Researcher: The target is a bacterial universal stress protein: MEYKHIICPIDGSEISDVALKHAAYLSKASGAQLTVLHVVEKWYRAAGMVTNSEEWSTIHEDWLSKGRELLETTANRLRDEGLHNIETVLREGDASHEIVAISVEHRADLIVMATHRYSPMGKLFMGSVIDRVTKKSPCPILWVF
The starting design is a 70-residue minibinder: MLLEKLKKLAEKYNLSYEEEGDAAAIKLDEDGEIIVDIDENPDVISIPANFEEYEEVIDEAIKLFLDYAQ

Predicted structure:
């Protein structure tokens, strides 16, 4: 395997941790740099849950802080397990857009990420994130469901 | 050819194989759970998070896919 740049989005869920285990193994096996990505989405603004700018700013800062903590904790664990060619990236915005953008910026040659899949007869769940990442990805994808 | 190798992999482990166009799946049986799902257009592989009994065939399928997709 001659993969050089692997992207793995995480959100702290059990399934994203399984995806990360696969990404970490492949990174060790190939020598590829592993970019661990977390995207803080802004759906709470679209859902109309914000009553004023101070409440929005407080909620947003809390989510950013949790995202930084998730990435720091994850990176420390991976380094303790012997994986040193890693980078963490925190992004804000639409998850599918940011995943594709970071993959282009890093010249990624593999994306490893979790998804929820409902149909055993189908290939992939047709959710907006899955559909957009699959259609726009600059590289192959390993989905963990 | 990736799909031919995937079919032989399913036969090696006595698992069911289903193919449609550029996509294929290795399954427990004709109506069973999907163990590996590959689409050559675009280059995608899907694996279940919790199938420890089949980790060996899943790992072999991942290797076949990654070697092909390079």
């Amino acid at each position: 395997m001659e993969y050089k740049h692997i992207i793995c989005p995480i959100d702290g869920s059990e399934i994203s941790d399984v995806a990360l285990k696969h990404a970490a193994y492949l990174s060790k096996a190939s020598g590829a740099q592993l970019t661990v990505l977390h995207v803080v989405e802004k759906w709470y603004r679209a859902a109309g849950m914000v009553t004023n700018s101070e409440e929005w700013s407080t909620i947003h800062e809390d989510w950013l802080s949790k995202g930084r903590e998730l990435l720091e904790t994850t990176a420390n664990r991976l380094r303790d397990e012997g994986l040193h060619n890693i980078e963490t990236v925190l992004r804000e915005g639409d998850a599918s857009h940011e995943i594709v953008a970071i993959s282009v910026e890093h010249r990624a040659d593999l994306i490893v990420m979790a998804t929820h899949r409902y149909s055993p007869m189908g290939k992939l769940f047709m959710g907006s994130v899955i559909d957009r990442v699959t259609k726009k990805s600059p590289c192959p994808i390993l989905w963990v469901f | 050819m990736l799909l031919e190798k995937l079919k032989k992999l399913a036969e090696k482990y006595n698992l069911s194989y289903e193919e449609e166009g550029d996509a294929a799946a290795i399954k427990l049986d004709e109506d069973g759970e999907i163990i590996v799902d590959i689409d050559e257009n675009p280059d995608v592989i899907s694996i279940p998070a919790n199938f420890e009994e089949y980790e060996e065939v899943i790992d072999e399928a991942i290797k076949l896919f990654l070697d092909y997709a390079q």
How does it sit?

Modeller: All structures and outcomes here are predictions, and real binding may differ. The binder's fourth strand pairs with the target's last strand, through backbone hydrogen bonds from binder D43, I45, I47 and A49 to target I141, W143 and F145. On the binder's second helix, F65 and A69 rest against target P140, while L66 meets target M1, Y3, L26 and L110.

Researcher: What does E19Q+A23E+D43L do to the binder?

Modeller: By the model, this mutant is more likely to bind, and it becomes the running best. Q19 makes no steady contact, and E23 grazes target G122. Loop residue 43 keeps its backbone bond to target I141 but leaves P140. Binder P42 and I62 gain contacts with target I141 and L142, while V44 and P48 lose theirs. No single substitution can take the credit.

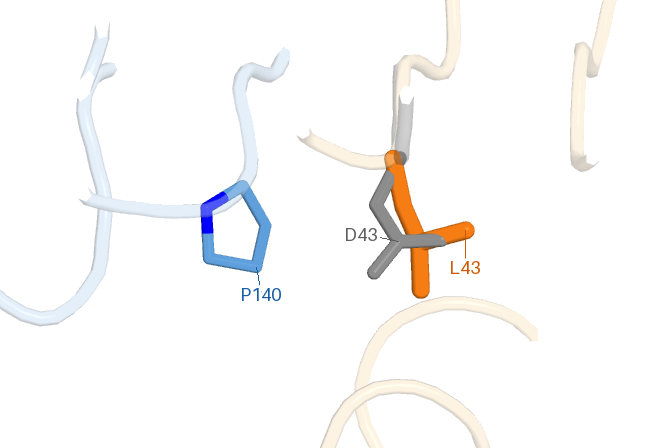
D43L near target P140, with the old side chain gray, the new one orange and target residues blue. The close-ups each come from a single predicted structure, whose polar contacts are dashed; a bond that most other predictions lack is treated as absent in the text.

Researcher: And I45V+I47V+A49P, along the pairing strand and just beyond?

Modeller: Binding becomes far less likely in the model. The pose shifts. V45 keeps its contacts, but V47 loses target H22, L142 and V144, and both V47 and P49 lose their backbone bonds to target F145. Valine's shorter reach and proline's missing amide hydrogen could both contribute.

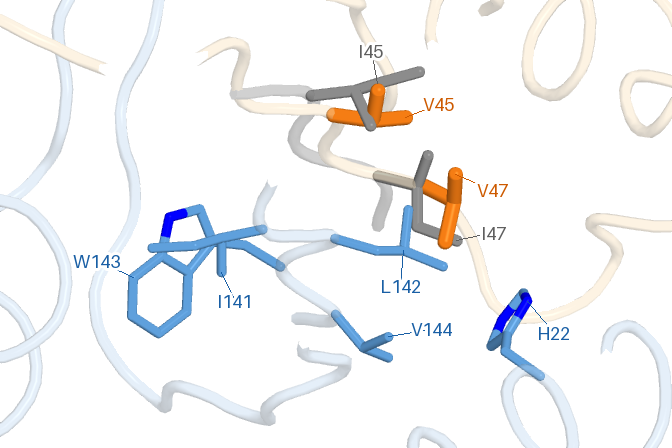
I47V and I45V with target H22 and I141 to V144.

Researcher: What about P42G, in the loop before that strand?

Modeller: That mutant is far less likely to bind, by the model. Proline lies against target C139 and I141, whereas glycine holds no steady contact. New contacts from binder L43 and V44 apparently cannot replace the ring's packing and stiffness.

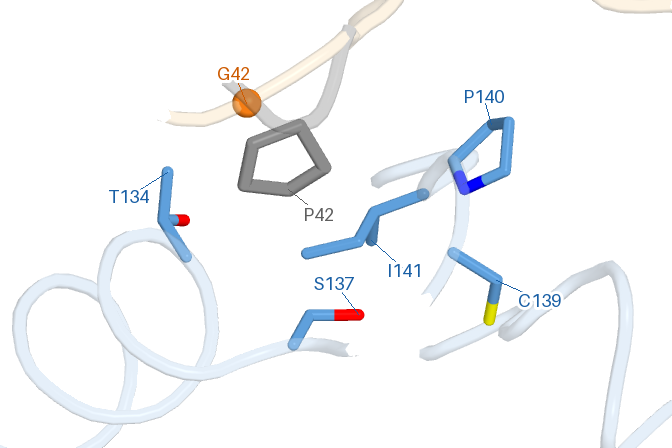
P42G with target T134, S137 and C139 to I141.

Researcher: Suppose E23A restores the alanine in the second strand?

Modeller: The model makes binding less likely. The light touch on target G122 disappears. That contact is a thin explanation, but the reversal suggests that glutamate contributed to the earlier gain.

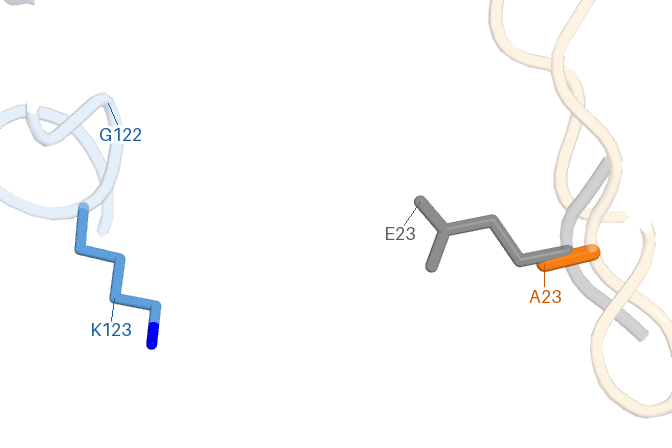
E23A with target G122 and K123.

Researcher: How does S46G, in the pairing strand, fare?

Modeller: It is more likely to bind, by the model, and joins the earlier three substitutions in the running best. Serine packs against target F145, while glycine only brushes W143 and F145. Glycine is usually poor in strands, but here it may leave room for those bulky rings.

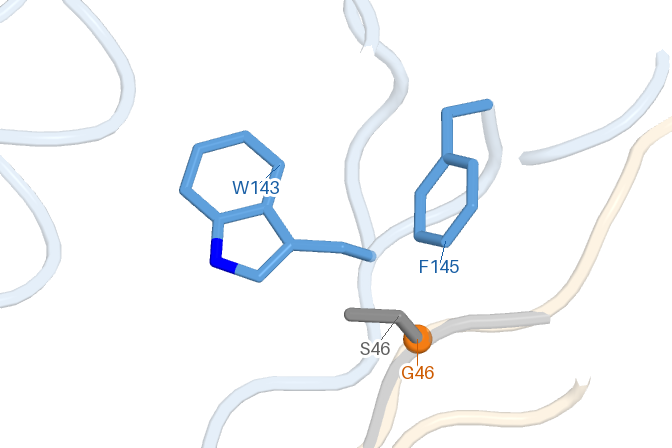
S46G with target W143 and F145.

Researcher: What happens with K27L+P42G+N50D?

Modeller: Predicted binding is far less likely, and the model cannot place the binder reliably. In the running best, P42 meets target T134, S137 and I141, N50 skims target V18, and K27 has no steady contact. Losing proline is a plausible cause, though the other substitutions may share the blame.

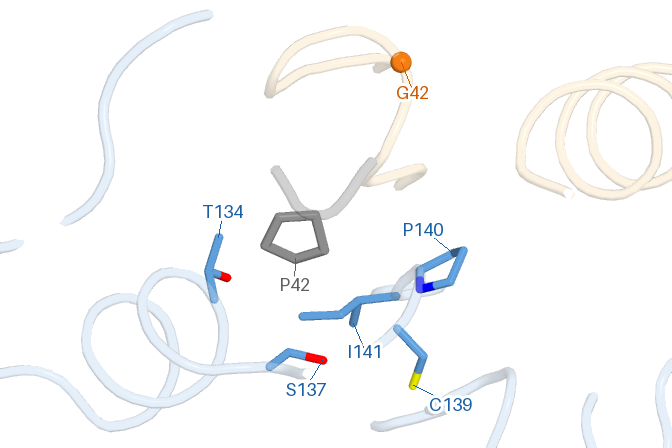
P42G, overlaid on the earlier pose, with target T134, S137 and C139 to I141.

Researcher: And P42G alone, now that G46 is present?

Modeller: This is less likely to bind, by the model, though the drop is smaller than for the triple mutant. Position 42 loses target T134, S137 and I141. Binder L43 and V44 again pick up contacts, seemingly without making up the difference.

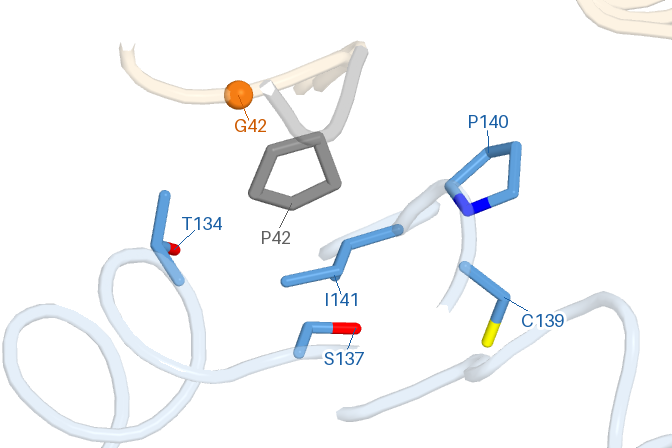
P42G alone with target T134, S137 and C139 to I141.

Researcher: What does A49Y do in the loop after the pairing strand?

Modeller: The modelled likelihood of binding is about the same, so alanine stays. Tyrosine keeps the backbone bond to target F145 and the packing on I15 and V18. It also reaches target E14, while binder Q70 loses target E2. There seems to be room for a ring, but no reward.

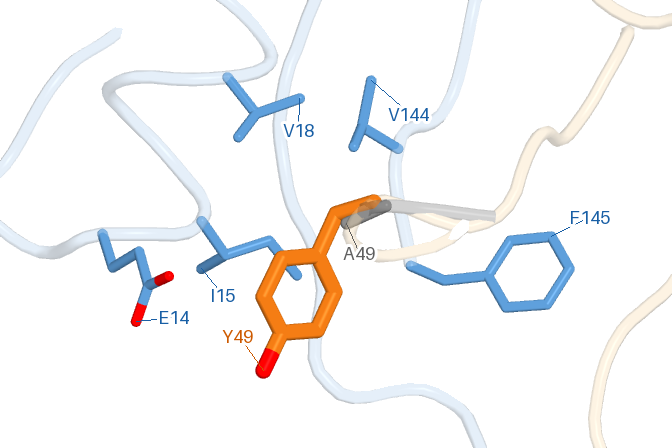
A49Y with target E14, I15, V18, V144 and F145.

Researcher: And Y54H, further along that loop?

Modeller: By the model, it is less likely to bind. Neither residue steadily touches the target. Binder A49 loses target V18, while F51 gains V18 and H22, so the effect may come indirectly through the loop's shape.

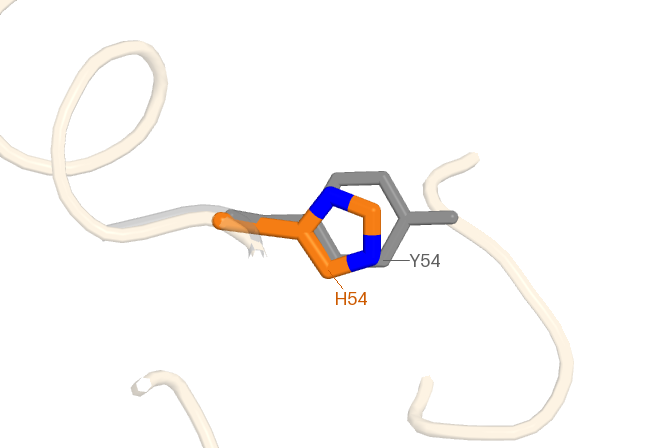
Y54H, with no target residue close enough to draw.

Researcher: How does A49T compare?

Modeller: Binding is less likely, the model predicts. Threonine keeps alanine's contacts and even adds a hydrogen bond to the backbone of target F145, so the contacts do not explain the decline. Since tyrosine is tolerated, size alone is an unlikely cause. Branching or polarity close to the backbone might be responsible.

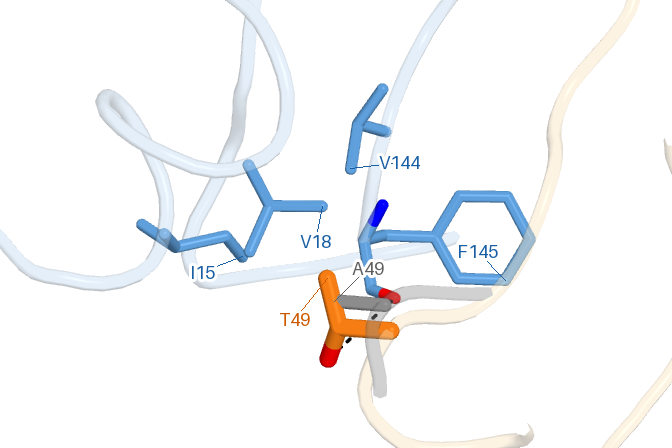
A49T with target I15, V18, V144 and F145.

Researcher: What about I47Q, in the pairing strand?

Modeller: The mutant is far less likely to bind, by the model, and has no dependable pose. Isoleucine fits against target H22, L142 and V144. Glutamine would probably bury a polar amide in that largely nonpolar patch.

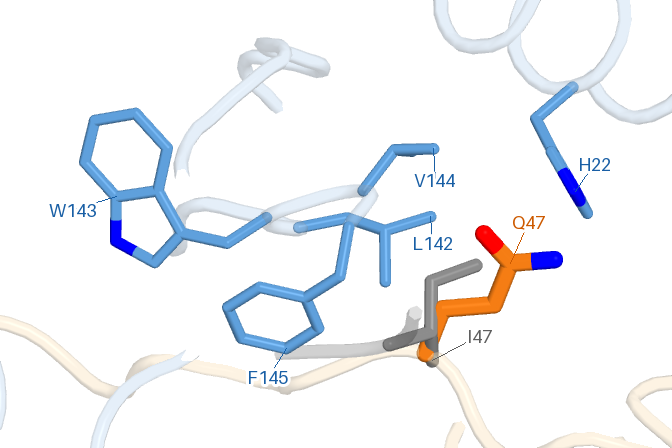
I47Q with target H22 and L142 to F145.

Researcher: And E18A, in the binder's first strand?

Modeller: The model rates it less likely to bind. Neither side chain makes steady contact, and binder V44 gains target W143, so the interface offers no clear reason.

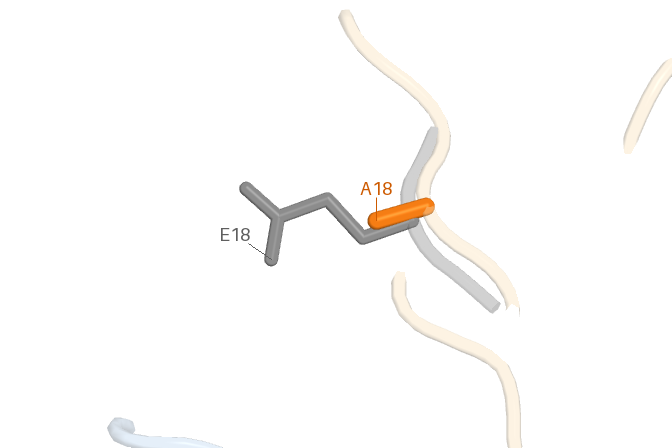
E18A, with no target residue within drawing range.

Researcher: What comes of P42G+V44N+N50D?

Modeller: It comes out less likely to bind in the model. G42 retains only a faint touch on target T134. N44 sits closer against target I141 and W143 than valine does, D50 still skims target V18, and binder A49 loses target I15. The result resembles P42G alone, so the other substitutions show no clear rescue.

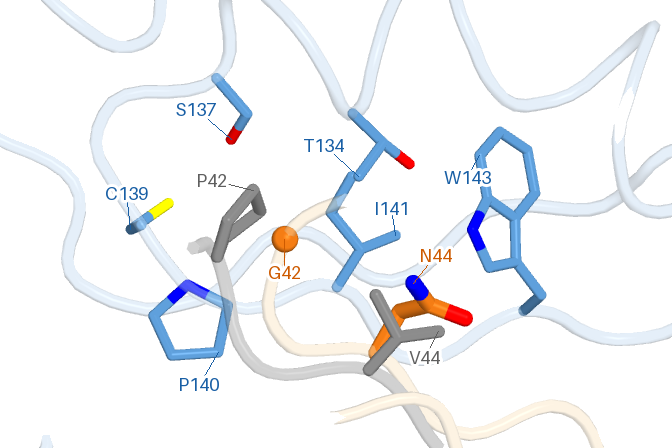
P42G and V44N with target T134, S137, C139 to I141 and W143.

Researcher: How about F65I, in the second helix?

Modeller: Modelled binding is far less likely, with no trustworthy placement. Phenylalanine lies against target P140, and aromatic rings often pack well on proline. Isoleucine is also hydrophobic, so the flat shape or longer reach probably matters.

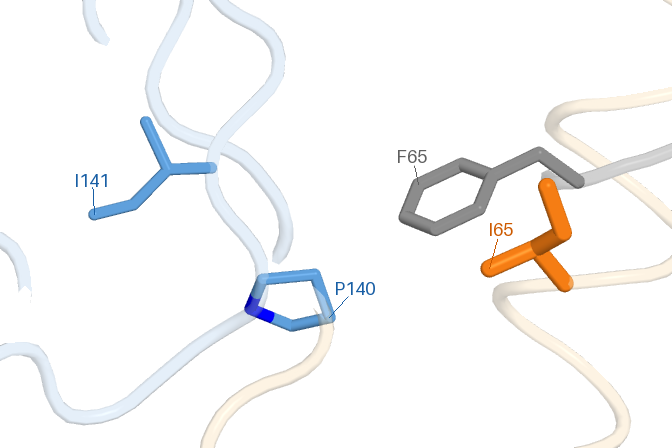
F65I with target P140 and I141.

Researcher: And I45E, back in the pairing strand?

Modeller: By the model, this mutant is far less likely to bind, and its position is uncertain. Isoleucine packs on target L142 while its backbone bonds to I141 and W143. Burying a charge there would probably be costly.

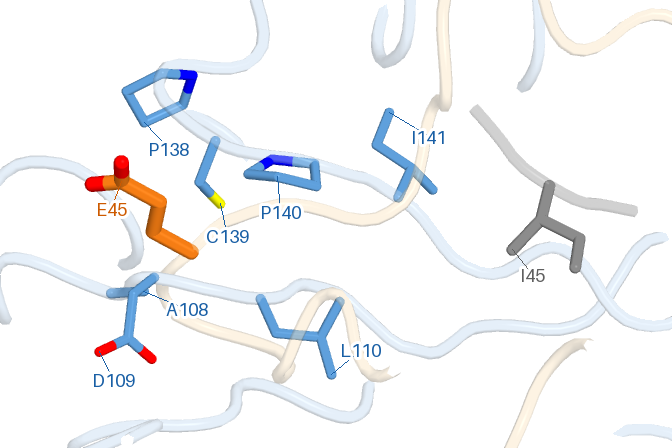
I45E, overlaid on the earlier pose, with target A108 to L110 and P138 to I141.

Researcher: What does L43V+K63Q+L66F do?

Modeller: It leaves the binder far less likely to bind, by the model. V43 keeps the backbone bond to target I141, and helix position 63 stays out of contact. F66 retains target Y3, L26 and L110 but trades M1 for S30. The ring may fit poorly, though its effect is not isolated.

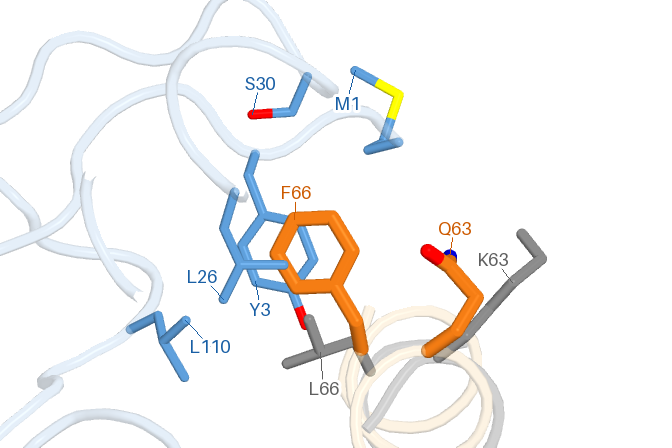
L66F and K63Q with target M1, Y3, L26, S30 and L110.

Researcher: Which design is best overall?

Modeller: The one carrying E19Q+A23E+D43L+S46G, which has a confidently predicted interface and is far more likely to bind than the start, by the model: MLLEKLKKLAEKYNLSYEQEGDEAAIKLDEDGEIIVDIDENPLVIGIPANFEEYEEVIDEAIKLFLDYAQ

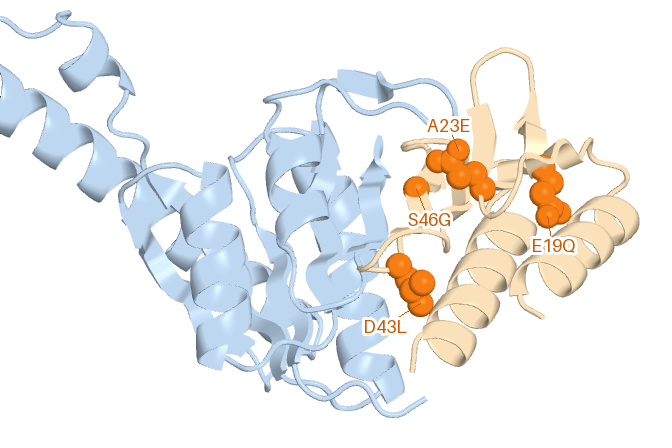
The final complex, with the target pale blue, the binder pale orange and side chains that differ from the start as orange spheres.

Researcher: So what does this target want from a binder?

Modeller: The predictions favor a strand that pairs with target I141 to F145 through the backbone of binder positions 43, 45, 47 and 49. They favor isoleucine at 45 and 47 against the patch around target L142, glycine over serine at 46, and proline at 42 beside target T134, S137 and I141. Alanine or tyrosine suits 49. The helix supplies phenylalanine at 65 against target P140 and leucine at 66 near target Y3, L26 and L110.

They disfavor polar or charged side chains at 45 and 47, glycine at 42, threonine at 49 and isoleucine at 65. Binder E18, E23 and Y54 are also worth keeping despite little or no direct contact.